User: A binder has to cover exposed hydrophobic side chains on this target while accommodating the acidic ones beside them. The target is a treble clef zinc finger domain-containing protein from Coprococcus, and the starting design is a 70-residue minibinder.

Target: MPINCCPTCHGNYPARIIDVINGEADCPYCSGRKALPGKISFAALHPDLMEDWDFIANYCLVNPDEILDTYSQKVWWNCKRSSEHKYPLSPADKVFYQKRHRESCPYCKGRRRKKKFF

Starting design: SRRMRRAMLRALKERVRRDPGARRRALKVMRRHGMRASSIEEYFAELERMERDSPEEFEELMRLLMRAVQ

Co-folded model of the target and the binder:
């Protein structure tokens, strides 16, 4: 199957030329079906979240440059507050928590509880 | 990407600081790769230079290091 170059993202993908001409095949990266490492991937889209990525624990699980930010399987994260806090969360949920400005570390949730007098 | 390579190096340094076994295994890998230094800090400085000058070599070596310090 011939290799096509997307005119928008410059990613290469296999498709029959007739299918591209007829609109039966399109760029899988721009359509959001497949990650394009370095350009359209979790790591490329969320460089700030990569600061929390546990590179050692995740090395044998998944490559963050080969998944999209909708990836729903749990991966490992480091807590910014404590080096002892490591937690599982999918990249999709990590993005969700970031957008809502919610603490994603389960060990740090609830630390702003009101004091009780007694 | 360069940001990701630098983040991997930071993760290695942290692991090596906390775990003497990981330190020993990482040193073994780096020596087998042909690196020579008198301290772990000098080994890390050499890795930083490699990341700038030979990113493909850095990524190959880092792949071995990540496996070794699991």
């Amino acid at each position: 199957m011939p290799i096509n170059c997307c005119p928008t993202c410059h990613g290469n993908y296999p498709a029959r030329i007739i299918d591209v001409i007829n609109g039966e095949a399109d760029c899988p990266y721009c359509s959001g079906r497949k990650a394009l490492p370095g350009k359209i991937s979790f790591a490329a889209l969320h460089p700030d979240l990569m600061e929390d990525w546990d590179f050692i624990a995740n090395y044998c699980l998944v490559n963050p440059d080969e998944i999209l930010d909708t990836y729903s399987q749990k991966v490992w994260w480091n807590c910014k507050r404590s080096s002892e806090h490591k937690y599982p969360l999918s990249p999709a949920d990590k993005v969700f928590y970031q957008k809502r400005h919610r603490e994603s570390c389960p060990y740090c949730k609830g630390r702003r509880r009101k004091k009780k007098f007694f | 990407s360069r940001r990701m390579r630098r983040a991997m190096l930071r993760a290695l340094k942290e692991r090596v600081r906390r775990d003497p076994g990981a330190r020993r295994r990482a040193l073994k890998v780096m020596r087998r790769h042909g690196m020579r230094a008198s301290s772990i800090e000098e080994y890390f400085a050499e890795l930083e230079r490699m990341e700038r000058d030979s990113p493909e070599e850095f990524e190959e070596l880092m792949r071995l290091l990540m496996r070794a310090v699991q």

How do they meet?

Advisor: All structures and binding changes here are computed, not measured. The binder's first and fourth helices cover target Met50, Phe55, Ile56 and Tyr59, with a salt bridge to target Glu51 alongside.

User: Binder Gln70, the last residue, touches target Ile56 and hydrogen-bonds to its backbone. What's Gln70His likely to do to binding?

Advisor: Likely nothing, so Gln70 stays. Histidine still touches Ile56, but the hydrogen bond goes, as does binder Arg63's contact with target Tyr59. Neither seems essential.

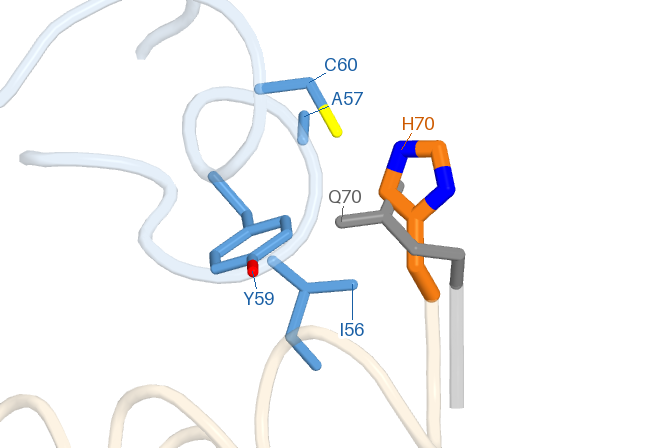
Gln70His, with the old side chain gray, the new one orange, and target Ile56, Tyr59 and Cys60 blue. Only one of the repeated predictions is pictured each time, with dashes for its possible hydrogen bonds; the text counts only contacts that most of the models share.

User: Binder Arg15, in the first helix, rests against target Ile56. Is Arg15Met a gain or a loss?

Advisor: A predicted loss. No reliable binding arrangement emerges, so there are no contacts to explain it.

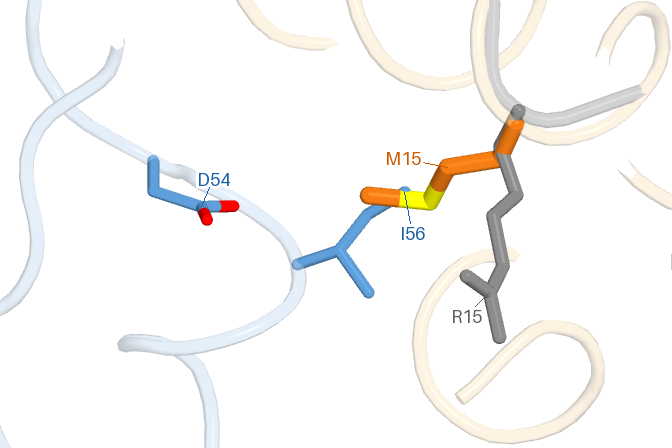
Arg15Met overlaid on the earlier design's pose, with target Asp54 and Ile56.

User: Binder Met4, early in that helix, contacts target Met50 and Phe55. Any binding penalty from Met4Arg?

Advisor: Yes, a predicted penalty. This design's placement is uncertain, but a charged group plausibly suits those hydrophobic neighbours poorly.

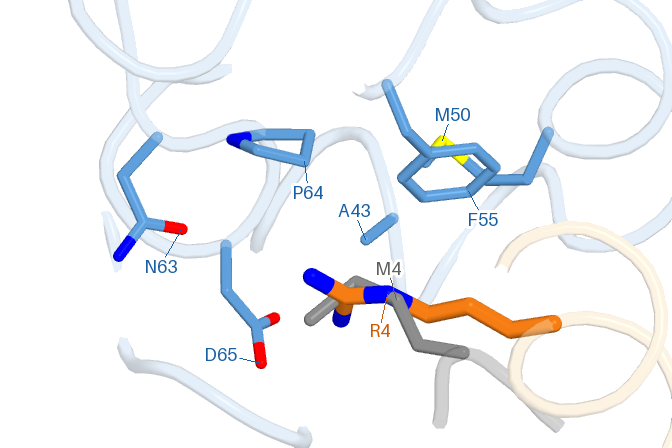
Met4Arg with target Met50, Phe55, Pro64 and Asp65.

User: Binder Glu14, also in the first helix, has no lasting target contact. Is binding gained or reduced with Glu14Arg?

Advisor: Neither; it's predicted to be about unchanged. Arginine finds no steady partner either, which may be why reversing the charge matters little.

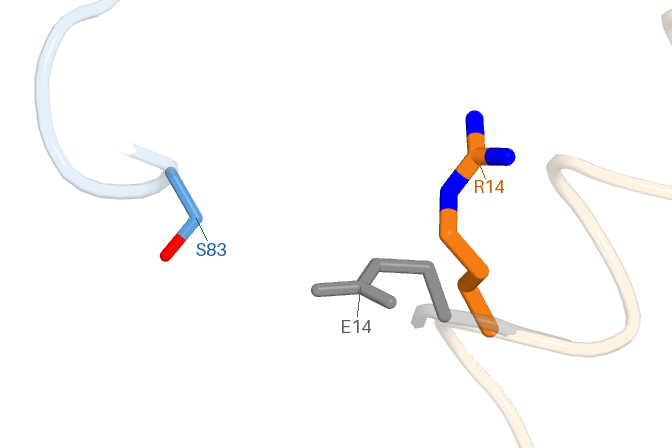
Glu14Arg with target Ser83.

User: Binder Arg3, near that helix's start, touches target Pro47 and forms a salt bridge with Glu51. How would you describe the impact of Arg3His?

Advisor: Negligible, most likely. Histidine only grazes target Pro47 and Met50. Binder Ala11 gains contact with target Ile56, while binder Met4 loses target Phe55. The salt bridge appears dispensable.

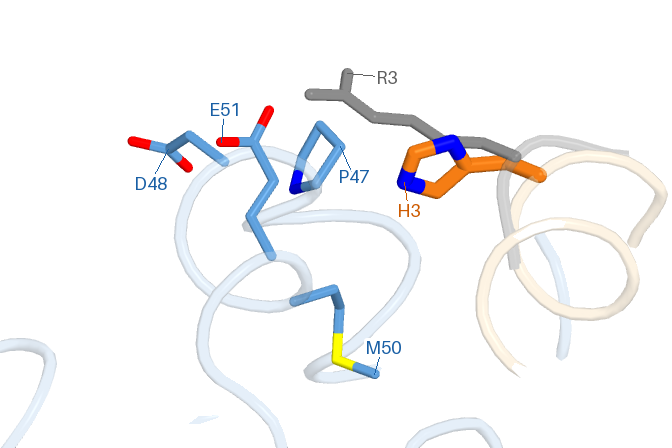
Arg3His with target Pro47, Met50 and Glu51.

User: Binder Ala11, midway along the first helix, just brushes target Phe55 and Ile56. What's Ala11Leu likely to do to binding?

Advisor: Likely diminish it. The binder can't be placed with confidence, so the cause is a guess: there may be room here for only a small side chain.

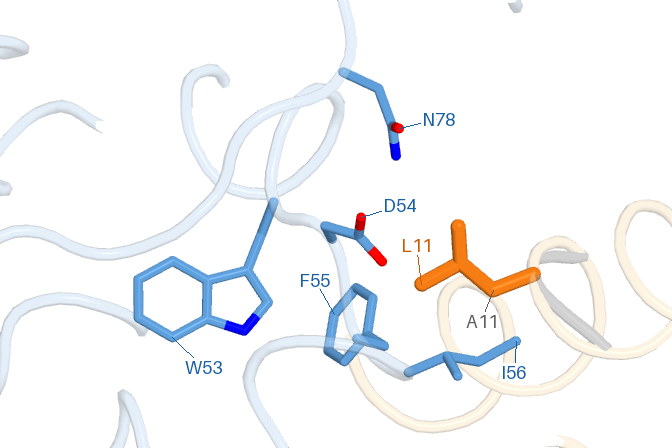
Ala11Leu overlaid on the earlier design's pose, with target Asp54, Phe55 and Ile56.

User: Back at binder Arg3, which contacts target Pro47 and Glu51, is Arg3Pro a gain or a loss?

Advisor: Seemingly neither; a predicted wash. Proline makes no stable target contact, again suggesting this position contributes little. Proline is also generally tolerated in a helix's first turn.

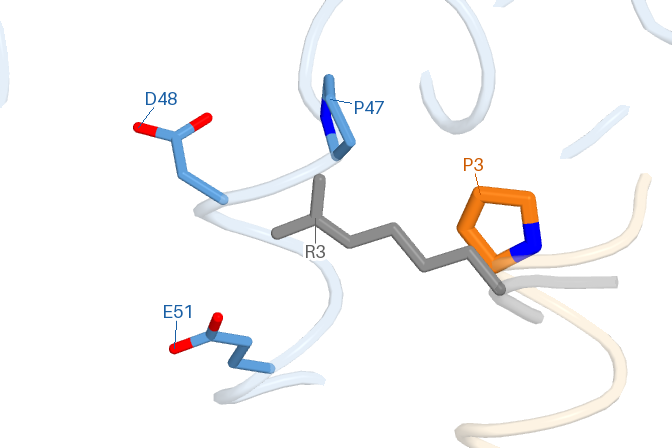
Arg3Pro with target Pro47, Asp48 and Glu51.

User: Any penalty from Gln70Arg, replacing the binder glutamine that hydrogen-bonds to target Ile56?

Advisor: None predicted, and no bonus either. Arginine lies against target Ile56 and Cys60 without that bond, apparently an even trade.

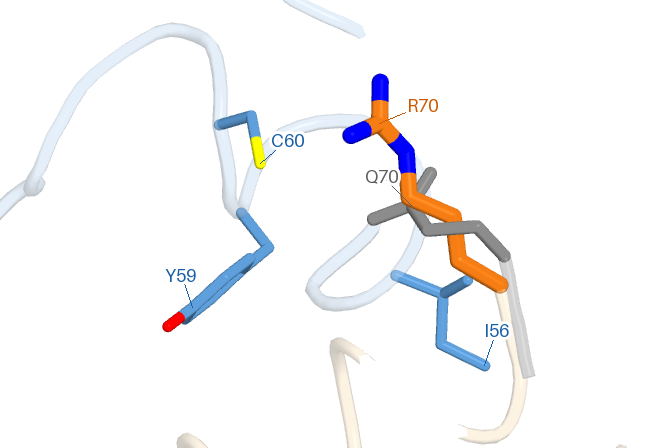
Gln70Arg with target Ile56, Tyr59 and Cys60.

User: And with Gln70Leu, at that same contact with target Ile56, is binding gained or reduced?

Advisor: Neither, by prediction. Leucine touches Ile56, though its side chain cannot hydrogen-bond. The chain's end seems permissive, and the starting design remains the best design so far.

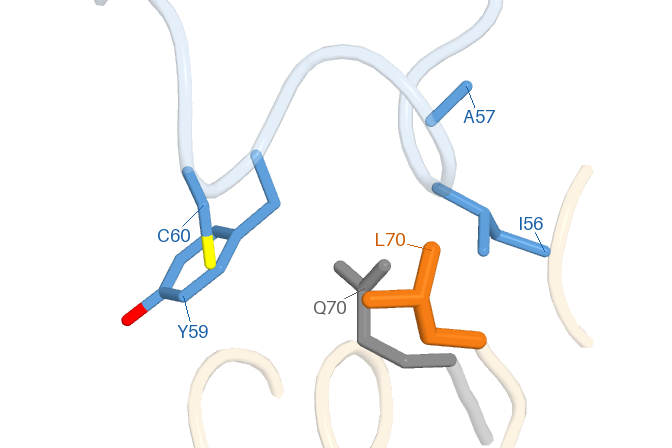
Gln70Leu with target Ile56, Tyr59 and Cys60.

User: Binder Val69, in the fourth helix, sits against target Ile56. What's the impact of Val69Lys?

Advisor: Negative, most likely. No dependable complex is predicted, but a long, charged side chain may be a poor substitute for compact valine beside isoleucine.

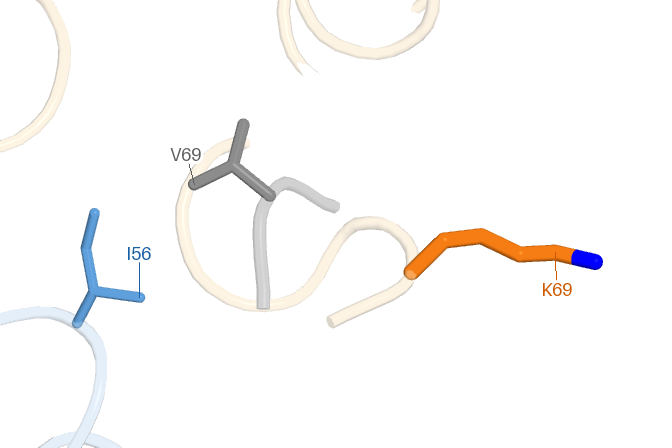
Val69Lys overlaid on the earlier design's pose, with target Ile56.

User: Binder Glu48, in the third helix, makes no consistent target contact. What's Glu48Asp likely to do to binding?

Advisor: Likely enhance it greatly, making this the best design so far. Aspartate has no steady target contact either, so contacts don't explain the gain. The shorter side chain might alter how the binder's helices settle, but that is speculation. Glu48Asp is carried forward.

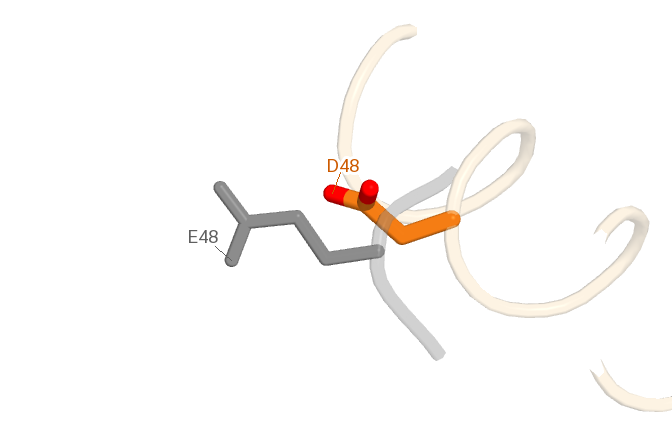
Glu48Asp, with no target residue close enough to draw.

User: In that design, binder Ala11 still lightly touches target Phe55 and Ile56. Is Ala11Glu a gain or a loss?

Advisor: A large predicted loss. Glutamate contacts target Asp54 and Phe55, and hydrogen-bonds to target Asn78 and the Phe55 backbone. However, its negative charge sits close to that of Asp54. Repulsion probably outweighs the new bonds, and since leucine also fares poorly, size may matter too.

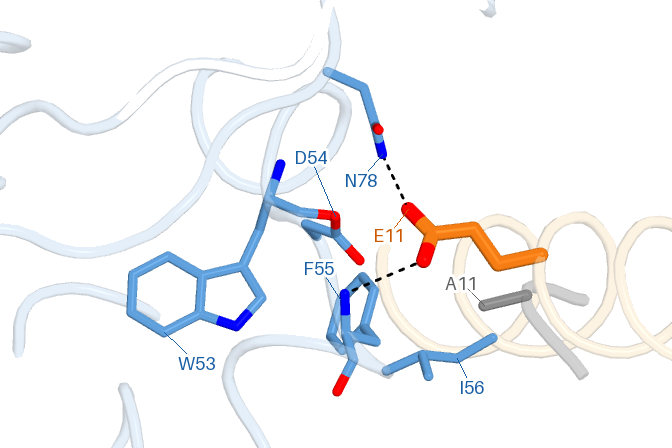
Ala11Glu with target Asp54, Phe55 and Asn78.

User: Binder Arg15 still meets target Ile56. Any penalty from Arg15Met with Asp48 in the binder?

Advisor: Yes, a large predicted penalty. Methionine keeps the Ile56 contact, so the contacts leave this unexplained. With losses in both backgrounds, arginine's charge may be useful near this acidic surface.

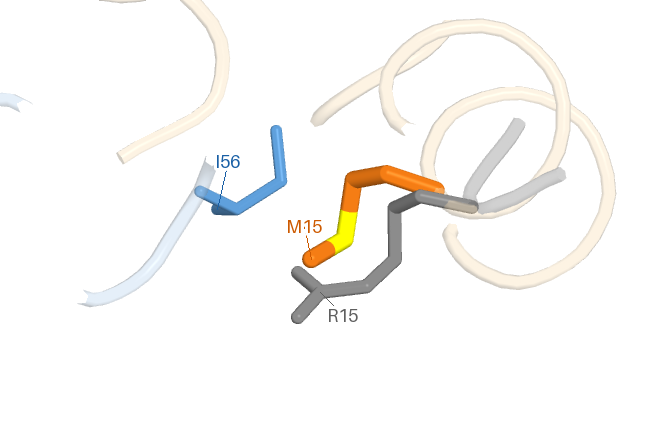
Arg15Met with target Ile56.

User: Binder Ala7, in the first helix, touches target Phe55. Is binding gained or reduced with Ala7Leu?

Advisor: Gained, by a wide predicted margin. Leucine reaches both target Met50 and Phe55, and binder Arg10 forms a new salt bridge with target Glu51. Fuller cover of the hydrophobic patch probably helps, perhaps along with that bridge. The best design so far now carries Ala7Leu and Glu48Asp.

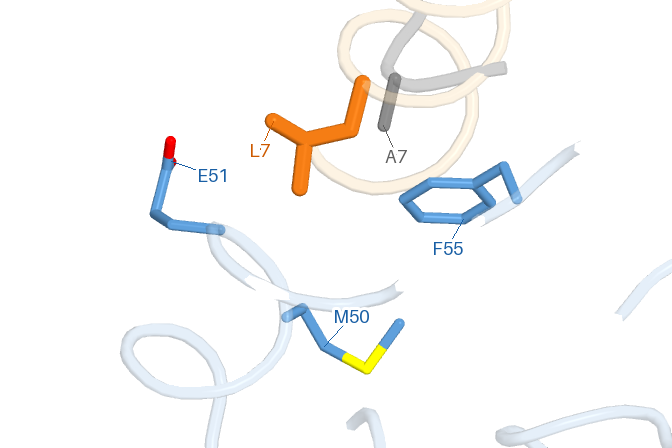
Ala7Leu with target Met50, Glu51 and Phe55.

User: There, binder Met4 nestles among target Ala43, Met50, Phe55 and Pro64. How would you describe the impact of Met4Arg now?

Advisor: Negative, most likely. Arginine keeps Phe55 and forms a salt bridge with target Asp65, while binder Val69 gains contact with target Ile56. But the contacts with target Ala43, Met50 and Pro64 disappear, and that hydrophobic fit seems worth more than the charge pair.

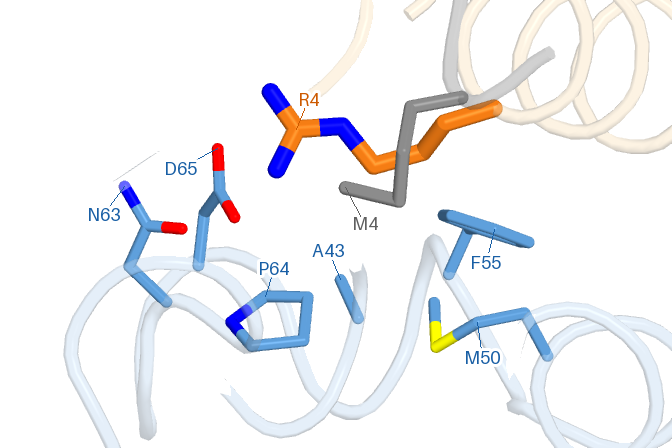
Met4Arg with target Ala43, Met50, Phe55, Pro64 and Asp65.

User: Binder Arg18, late in the first helix, skims target Ser83. What's Arg18Leu likely to do to binding?

Advisor: Likely nothing, so Arg18 stays. Leucine has no persistent target contact, and so faint a touch probably offers little to lose.

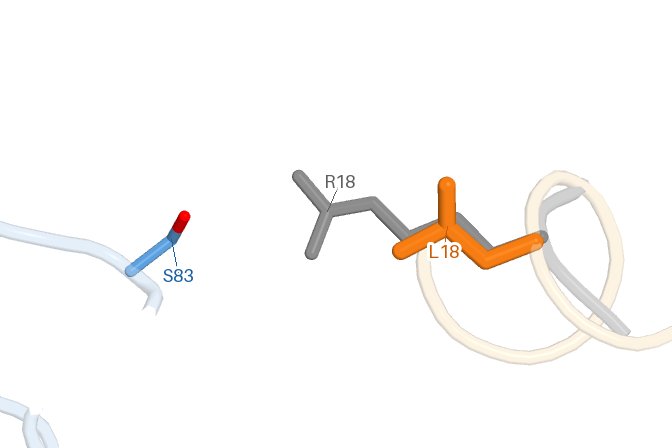
Arg18Leu with target Ser83.

User: Binder Leu7 covers target Met50 and Phe55. Is Leu7Arg a gain or a loss?

Advisor: A predicted loss. Arginine retains both contacts, pairs with target Glu51 and hydrogen-bonds to the backbone of target Pro47. Binder Arg3, though, loses its hold on Pro47 and Glu51. The mutation seems merely to take over a neighbour's partners while putting charge on a hydrophobic patch.

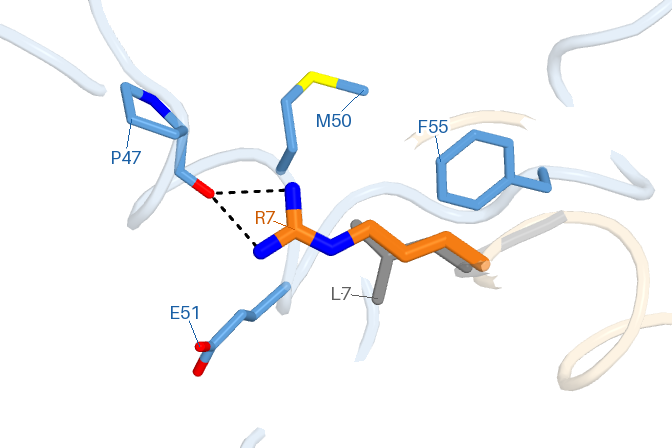
Leu7Arg with target Pro47, Met50, Glu51 and Phe55.

User: In the best design so far, binder Val69 only just reaches target Ile56. Any penalty from Val69Trp?

Advisor: Yes, a heavy one is predicted. Tryptophan presses against Ile56, but binder Ala11, Met66 and Arg67 lose contact with target Ile56, Phe55 and Tyr59, respectively. Its bulk probably wedges the surfaces apart.

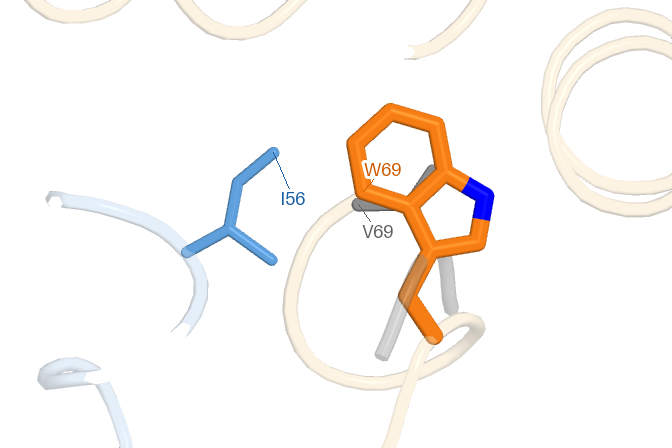
Val69Trp with target Ile56.

User: Which design is best overall?

Advisor: The one combining Ala7Leu and Glu48Asp. It is predicted to bind far better than the start, and its interface is modelled with confidence.

Final design: SRRMRRLMLRALKERVRRDPGARRRALKVMRRHGMRASSIEEYFAELDRMERDSPEEFEELMRLLMRAVQ

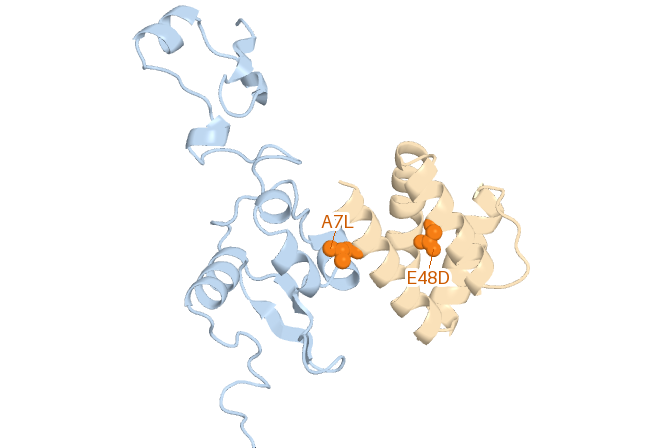
The final complex, with the target pale blue, the binder pale orange, and binder Leu7 and Asp48 as orange spheres.

User: What does this target want from a binder?

Advisor: The predictions favor well-fitted hydrophobic cover. Binder Met4 and Leu7 lie over target Met50 and Phe55, and arginine does worse at either position despite forming salt bridges. Binder Met8 also meets Phe55, Met66 spans target Phe55, Ile56 and Tyr59, and binder Arg10 and Arg67 contact target Glu51 and Tyr59, respectively, though no mutation tests these positions.

Around target Ile56, the predictions favor a binder with small alanine at 11, compact valine at 69 and arginine at 15. They also prefer aspartate at binder position 48, for reasons the contacts don't reveal. Binder positions 3, 14, 18 and 70 tolerate the substitutions tried. The changes to avoid, by these predictions, are bulk or charge at binder positions 11 and 69, especially an acid beside target Asp54, and trading hydrophobic cover for a salt bridge.